Researcher: The target is a DUF4258 domain-containing protein from Lentibacillus.

Target sequence: MIKYFQRNNWKGNVKGKGDKKLDILKTIKKNIITGKWWFSAHALKKCDEREIDIEKLVISLIEGEIIEDYPDDPRGHSCLILSYIKNQSVHTVCAIKDGSAIFITAYYPEPLNG

Starting nanobody, numbered sequentially along the chain: EVQLLESGGGLVQPGGSLRLSCAASGRTFSIRGMAWFRQAPGKERELVSEIFGDDSTDYADSVKGRFTISRDNSKNTLYLQMNSLKPEDTAVYYCNANLGGSSGGYSYWGQGTLVTVSS

The two are predicted to dock like this:
Amino acid sequence: MIKYFQRNNWKGNVKGKGDKKLDILKTIKKNIITGKWWFSAHALKKCDEREIDIEKLVISLIEGEIIEDYPDDPRGHSCLILSYIKNQSVHTVCAIKDGSAIFITAYYPEPLNG
Amino acid sequence: EVQLLESGGGLVQPGGSLRLSCAASGRTFSIRGMAWFRQAPGKERELVSEIFGDDSTDYADSVKGRFTISRDNSKNTLYLQMNSLKPEDTAVYYCNANLGGSSGGYSYWGQGTLVTVSS
């Protein structure tokens, strides 16, 4: 079993200021709506193992929000998106490649244990 | 719909090489990424390598530097060049194709080809 990205572990740095350029989240949502998206083989495997409904996941990302940004990811600029399938939070790692959104992995986050 | 047919498996000694092929047919223009998986006896199927539409690639740590994924779009064929083979590479190797757009999330599998690395 290939290792999945279970940690994109540096603290995300939010870039919004001074950037009149496209927000990566806005670009991802537009790509979902216009059909320019797909799942990596790793992501499909993980969604199956974790019982994440991929159709509902993609729809949920339209309402999603970025919680971490990874501009220096060795696999290219990626981000962690929070969304909800019904009342269940889901984390999705997503990137833009050649103008398309690619979903790299997804998981149900673990609650913090106090 | 997409059909995938693997070939090139066989018996090889440690340190040897094999080249696997996977011929894709059907609605191949919908394919956005392709991958090789493997499943050893008693183990879960694992991702070996994948290649994306922009020809960027990713590899499992256990095969980096020894295996090379590639494709020939003119033949709709995916390859896995496997060098410096080890007994732990023994597995059934499966070709996988992932579609995009309105077919996003659909995935197709070949039937597999057996690779045995043994003295």
């Amino acid at each position: 079993m290939i290792k999945y990205f279970q940690r994109n572990n540096w603290k995300g740095n939010v870039k919004g200021k001074g950037d009149k350029k496209l927000d990566i989240l806005k670009t991802i949502k537009k790509n979902i709506i216009t059909g320019k998206w797909w799942f990596s083989a790793h992501a499909l495997k993980k969604c199956d193992e974790r019982e994440i409904d991929i159709e509902k996941l993609v729809i949920s990302l339209i309402e999603g929000e970025i919680i971490e940004d990874y501009p220096d990811d060795p696999r290219g600029h990626s981000c962690l998106i929070l969304s909800y399938i019904k009342n269940q939070s889901v984390h999705t790692v997503c990137a833009i490649k050649d103008g398309s959104a690619i979903f790299i992995t997804a998981y149900y986050p673990e609650p913090l244990n106090g | 719909e997409v059909q995938l047919l693997e070939s090139g498996g066989g018996l090889v000694q440690p340190g040897g090489s094999l080249r696997l092929s996977c011929a894709a047919s059907g609605r191949t223009f919908s394919i956005r990424g392709m991958a090789w998986f493997r499943q050893a006896p008693g183990k879960e199927r694992e991702l070996v390598s994948e290649i994306f539409g922009d020809d960027s690639t990713d590899y499992a740590d256990s095969v980096k530097g020894r295996f090379t994924i590639s494709r020939d779009n003119s033949k709709n064929t995916l390859y896995l060049q496997m060098n410096s083979l080890k007994p732990e590479d023994t597995a059934v190797y499966y070709c996988n194709a992932n579609l995009g757009g309105s077919s996003g999330g659909y995935s197709y599998w070949g039937q597999g080809t057996l690779v045995t690395v043994s003295s």

Modeller: All structures and effects here are computed, and none is measured by experiment.

Researcher: The first candidate is G101I in CDR3, where the binder's Gly101 forms a backbone-to-backbone hydrogen bond with target Trp37. What happens?

Modeller: Predicted affinity falls sharply, and no reliable pose emerges. A branched side chain may crowd this close approach of the two backbones.

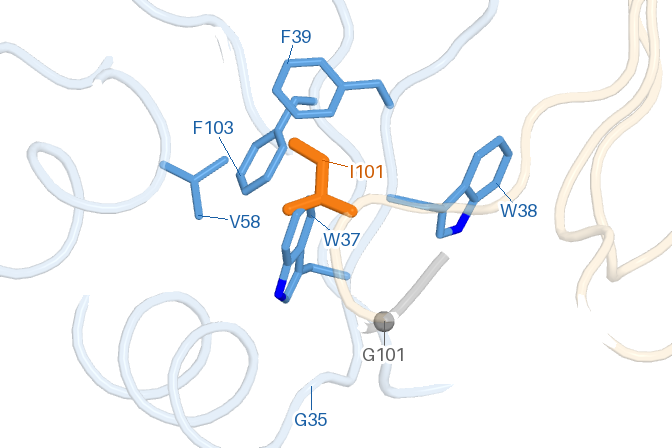
G101I overlaid on the earlier pose near target Trp37 and Trp38, with the old side chain gray, the new one orange and target residues blue. Here and below, any dashes link polar atoms that lie close in one sampled model; the discussion ignores those that don't recur across predictions.

Researcher: What about E50K in CDR2? The binder's Glu50 rests against target Ala41 and hydrogen-bonds to its backbone.

Modeller: It ranks far worse, with no dependable placement. Glutamate can accept a hydrogen bond from a backbone NH and lysine cannot, which probably matters here.

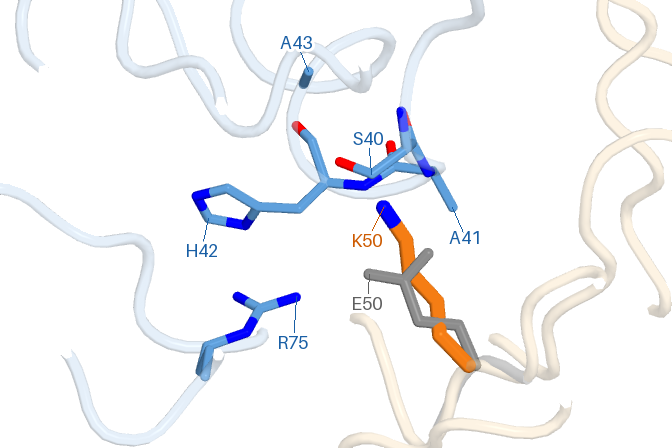
E50K overlaid on the earlier pose near target Ser40, Ala41 and His42.

Researcher: And D54R with G101Q? In CDR2, Asp54 forms a salt bridge with target Lys97 and lies against the like-charged Asp98, while Gly101 bonds to target Trp37.

Modeller: The pair is a much poorer predicted binder, and its pose is uncertain. Arginine might repel Lys97, or glutamine might crowd the CDR3 contact. Their effects cannot be separated.

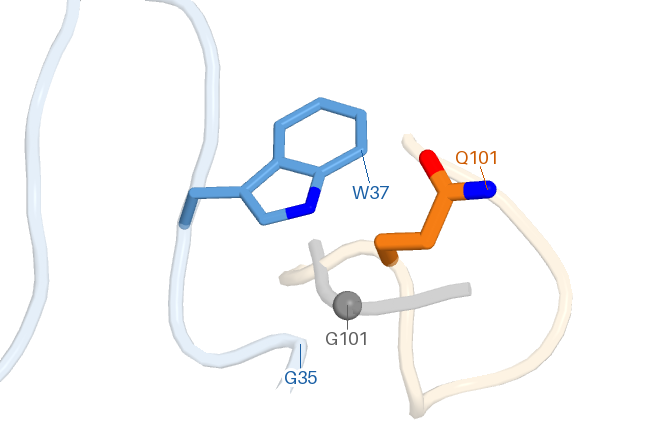
G101Q with target Gly35 and Trp37.

Researcher: How does G105F fare? This CDR3 glycine only grazes target Trp37, Phe39, Leu44 and Ile54.

Modeller: It is inferior by the score and yields no trustworthy pose. The neighbors are hydrophobic, but the loop may need glycine's small size or flexibility.

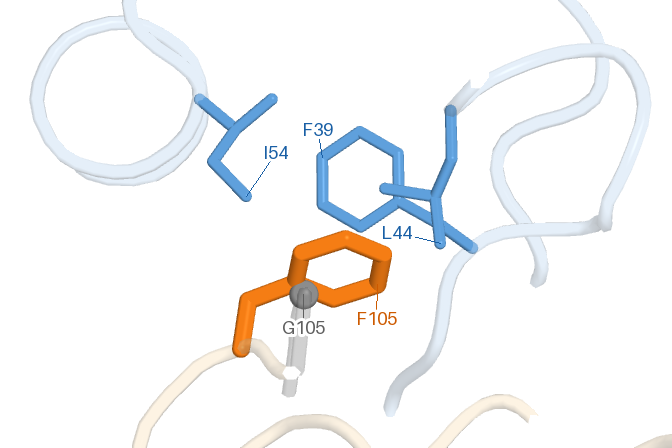
G105F overlaid on the earlier pose near target Phe39, Leu44 and Ile54.

Researcher: Take F52T with L99Y. Phe52 in CDR2 lies against target Trp38, Ser40 and Ile102, and Leu99 in CDR3 brushes Trp38.

Modeller: Together they are computed to be strongly unfavorable, with no convincing arrangement. Threonine would cover much less surface than the ring, though the tyrosine could also be responsible.

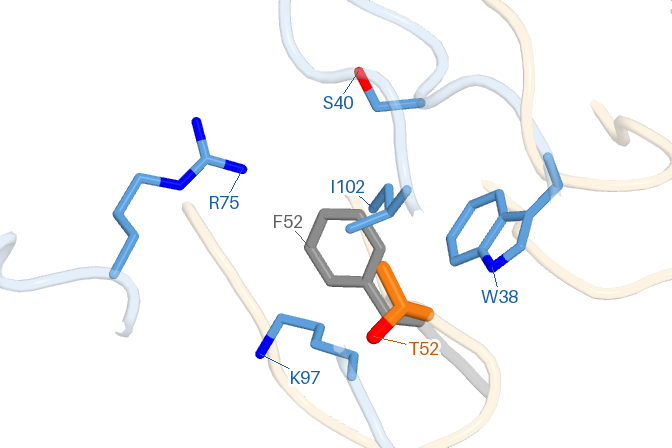
F52T overlaid on the earlier pose near target Trp38, Ser40 and Ile102.

Researcher: What do R32Y and D54G do? Arg32 in CDR1 leans on target Trp38, and Asp54 pairs with target Lys97.

Modeller: Predicted affinity falls steeply, and the pose is unresolved. Both substitutions replace a charged residue that touches the target, so either could contribute.

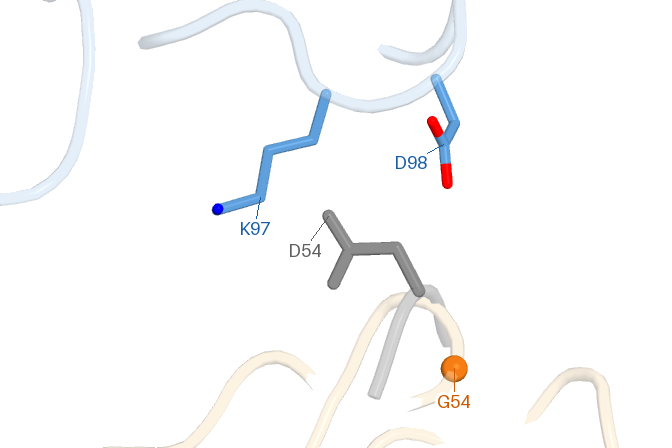
D54G overlaid on the earlier pose near target Lys97 and Asp98.

Researcher: Then G33N with G101L? Gly33 in CDR1 skims target Trp38, and Gly101 has its backbone bond to Trp37.

Modeller: This candidate ranks far worse and cannot be placed with confidence. That fits a shortage of room at binder position 101, although the asparagine confounds the comparison.

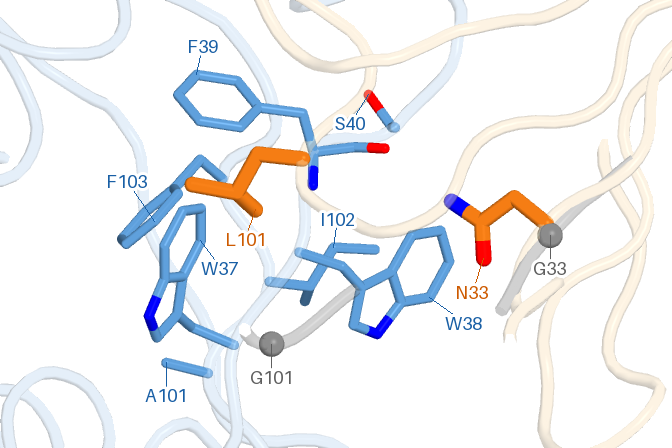
G101L and G33N overlaid on the earlier pose near target Trp37, Trp38 and Phe39.

Researcher: What about S56W in CDR2, where Ser56 hydrogen-bonds to target Lys97?

Modeller: Predicted affinity rises, and this replaces the starting design as the reference. Trp56 lies against target Arg75, Lys97 and Ile102. Its broad ring probably suits the isoleucine and the long carbon stems of the basic residues. The gain comes even though the binder's Phe52 loses Ile102 and Asp54 loses its salt bridge.

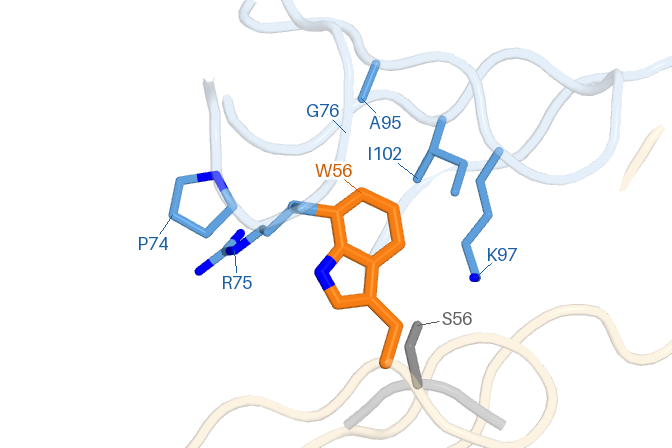
S56W with target Arg75, Lys97 and Ile102.

Researcher: On that reference, how is N98R? Asn98 in CDR3 lightly touches target Phe39, Ser40, Ala41 and Leu44.

Modeller: It is far inferior by the score, without a credible pose. A long, charged side chain may be hard to fit against this largely nonpolar patch.

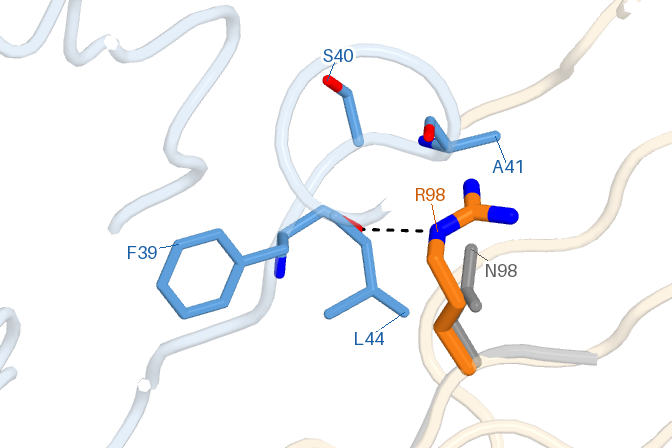
N98R with target Phe39, Ser40, Ala41 and Leu44.

Researcher: And G33Q, at the glycine that skims target Trp38?

Modeller: It ranks worse. Gln33 makes only glancing contact with target Trp38, Phe39 and Ala41. The binder's Glu50 now meets Ser40, and Phe52 takes Ile102 back from Trp56. The added bulk may shift CDR2 while contributing little itself.

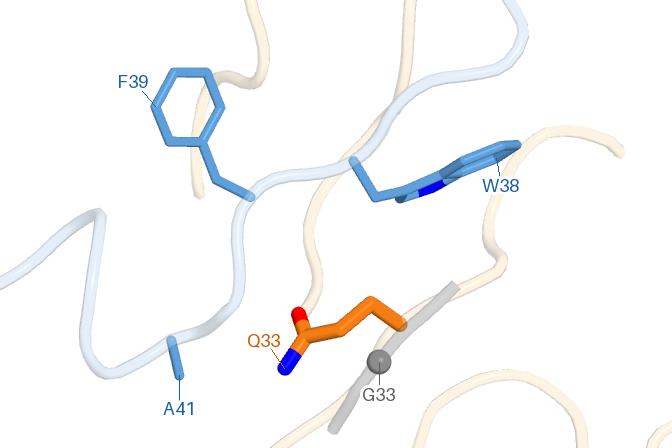
G33Q with target Trp38, Phe39 and Ala41.

Researcher: What does G105A do? Gly105 still sits at the fringe of target Trp37, Phe39, Leu44 and Ile54.

Modeller: The substitution is computed to be unfavorable. Ala105 holds no consistent target contact, and target Ile102 again passes from Trp56 to Phe52. Since both a methyl group and a ring cost something here, the loop's shape may depend on glycine.

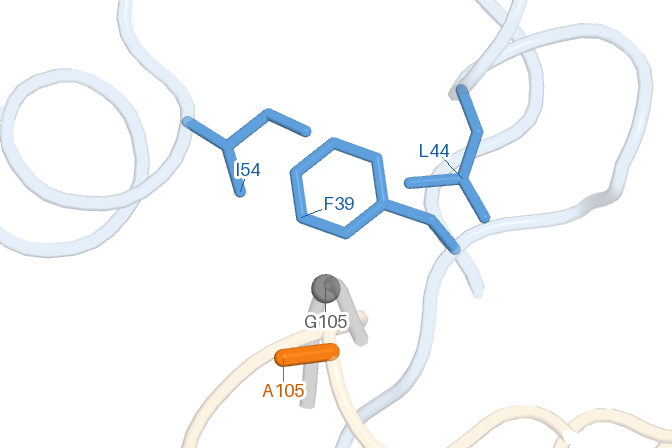
G105A with target Phe39, Leu44 and Ile54.

Researcher: Consider F52Y with N96Q. In the reference, Phe52 rests on target Ser40, and Asn96, at the base of CDR3, is in faint contact with target Ala41.

Modeller: This is a better predicted binder, so both substitutions carry forward. Tyr52 keeps Ser40 and adds target Arg75 and Ile102, while Gln96 grazes Ala41 and Leu44. A ring with a polar tip plausibly suits that mixed surface, but neither substitution can be credited alone.

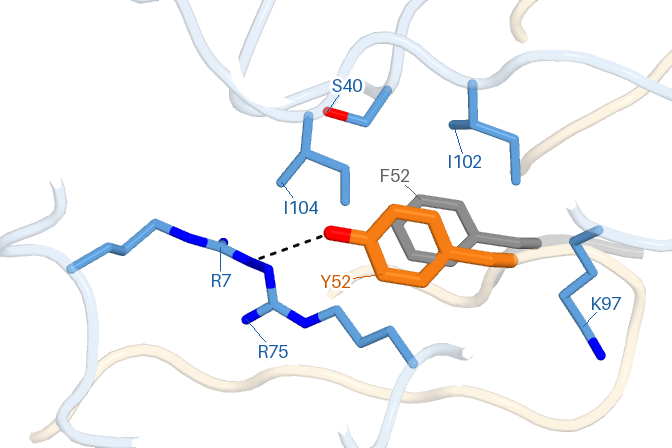
F52Y with target Ser40, Arg75 and Ile102.

Researcher: How about G53E? This CDR2 glycine only brushes target Asp98.

Modeller: It is superior by the score and becomes the reference. Glu53 itself just skims target Trp38 and Ser100. Elsewhere, Tyr52 gains target Lys97, which loses its contact with Trp56 and a salt bridge with the binder's Asp55. Framework Arg45 gains a backbone hydrogen bond to target Lys45, while framework Glu44 approaches the like-charged target Glu49. The binder may be settling differently, but these mixed changes do not clearly explain the gain.

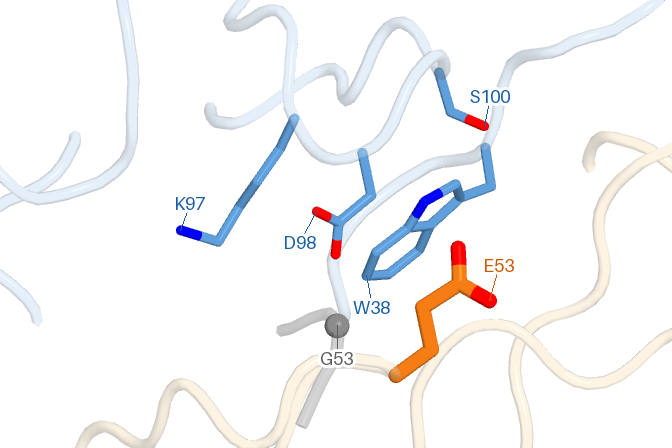
G53E with target Trp38, Lys97, Asp98 and Ser100.

Researcher: What of D54G by itself? In this reference, Asp54 lies against target Lys97 and forms a salt bridge with it, close to Asp98.

Modeller: Predicted affinity falls a long way. Gly54 has no lasting target contact, Tyr52 loses Lys97, and Glu53 ends up near the negative target Asp98. Aspartate probably helps organize this loop as well as supplying charge, since S56W ranks better even without that salt bridge.

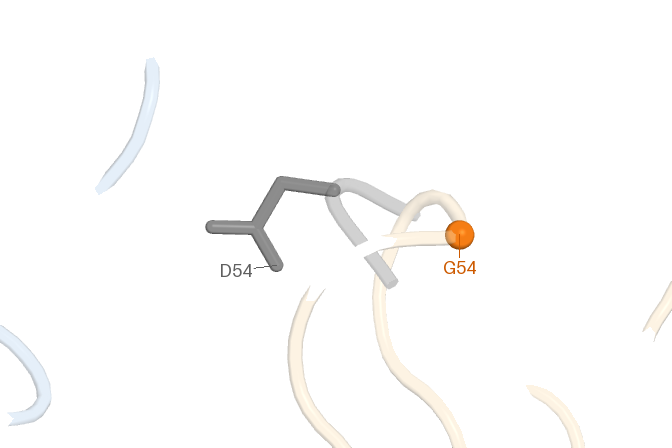
D54G with the old binder overlaid on the new pose and no target residue close enough to draw.

Researcher: And N98F? Asn98 is now in light contact with target Trp38, Phe39, Ser40, Ala41 and Leu44.

Modeller: It is a much poorer predicted binder, with no reliable pose. Arginine and phenylalanine differ in chemistry but are both large, so limited space is the likelier explanation.

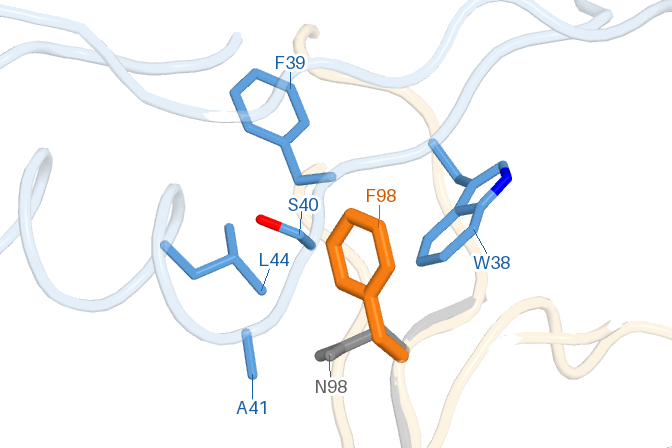
N98F overlaid on the earlier pose near target Trp38, Phe39, Ala41 and Leu44.

Researcher: What happens with Y52M and G101S? Tyr52 covers target Trp38, Ser40, Lys97 and Ile102, while Gly101 now only grazes Gly35 and Trp37.

Modeller: The combination ranks far worse. Met52 keeps only Trp38 and Lys97. Ser101 lies against Trp37, pairs with its backbone and hydrogen-bonds to the backbone of Gly35. The binder's Glu53 moves near target Asp98, while Asp54 and Glu44 leave their like-charged neighbors. Losing the ring may outweigh the added bonds, but serine could also strain CDR3, so the cause remains open.

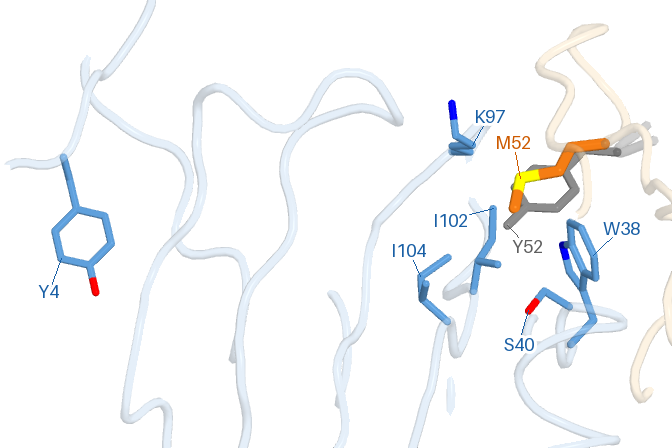
Y52M with target Trp38, Ser40, Lys97 and Ile102.

Researcher: How does S107N compare? Ser107 in CDR3 just reaches target Leu44.

Modeller: Predicted affinity is essentially unchanged, and the reference stays. Asn107 sits more fully against Leu44, but a polar amide probably gains little from a leucine.

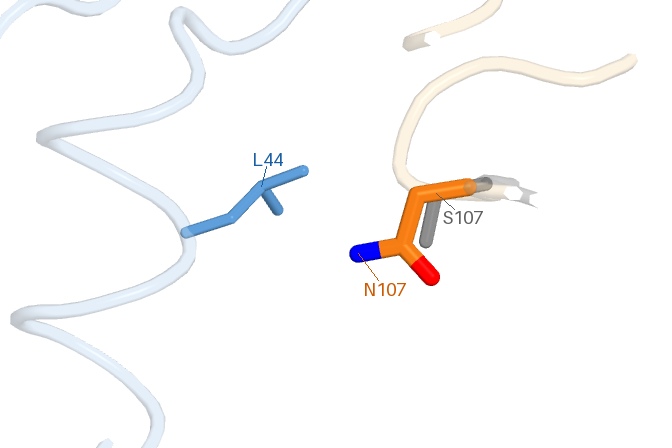
S107N with target Leu44.

Researcher: Which design is best overall?

Modeller: The one carrying F52Y, G53E, S56W and N96Q. It ranks far better than the start, and its predicted interface is moderately confident.

Final sequence: EVQLLESGGGLVQPGGSLRLSCAASGRTFSIRGMAWFRQAPGKERELVSEIYEDDWTDYADSVKGRFTISRDNSKNTLYLQMNSLKPEDTAVYYCQANLGGSSGGYSYWGQGTLVTVSS

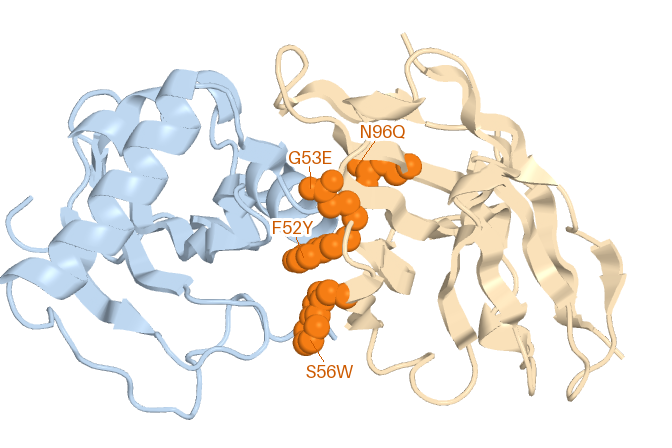
The whole final complex, with the target pale blue, the binder pale orange and side chains that differ from the start as orange spheres.

Researcher: What does this target want from a binder?

Modeller: The predictions favor aromatic side chains in CDR2: Tyr52 across target Trp38, Ser40, Lys97 and Ile102, and Trp56 against target Arg75. They also favor acidic residues nearby, with Glu50 bonding to the backbone of target Ala41 and His42, and Asp54 pairing with target Lys97. Glu53 helps for less obvious reasons, and Gln96 is supported only alongside Tyr52.

Around that core, the binder's Arg32 rests on target Trp38, and framework Phe37 and Leu47 cover Ala41, with Leu47 also reaching Ile2 and His42. No substitution isolates their contributions.

Elsewhere, the predictions favor staying small, with glycine at binder positions 33, 101 and 105 and the compact asparagine at 98. They argue against adding bulk at those sites, reversing the charge of Glu50 or removing the side chain of Asp54. More tentatively, they also argue against giving up the ring at position 52.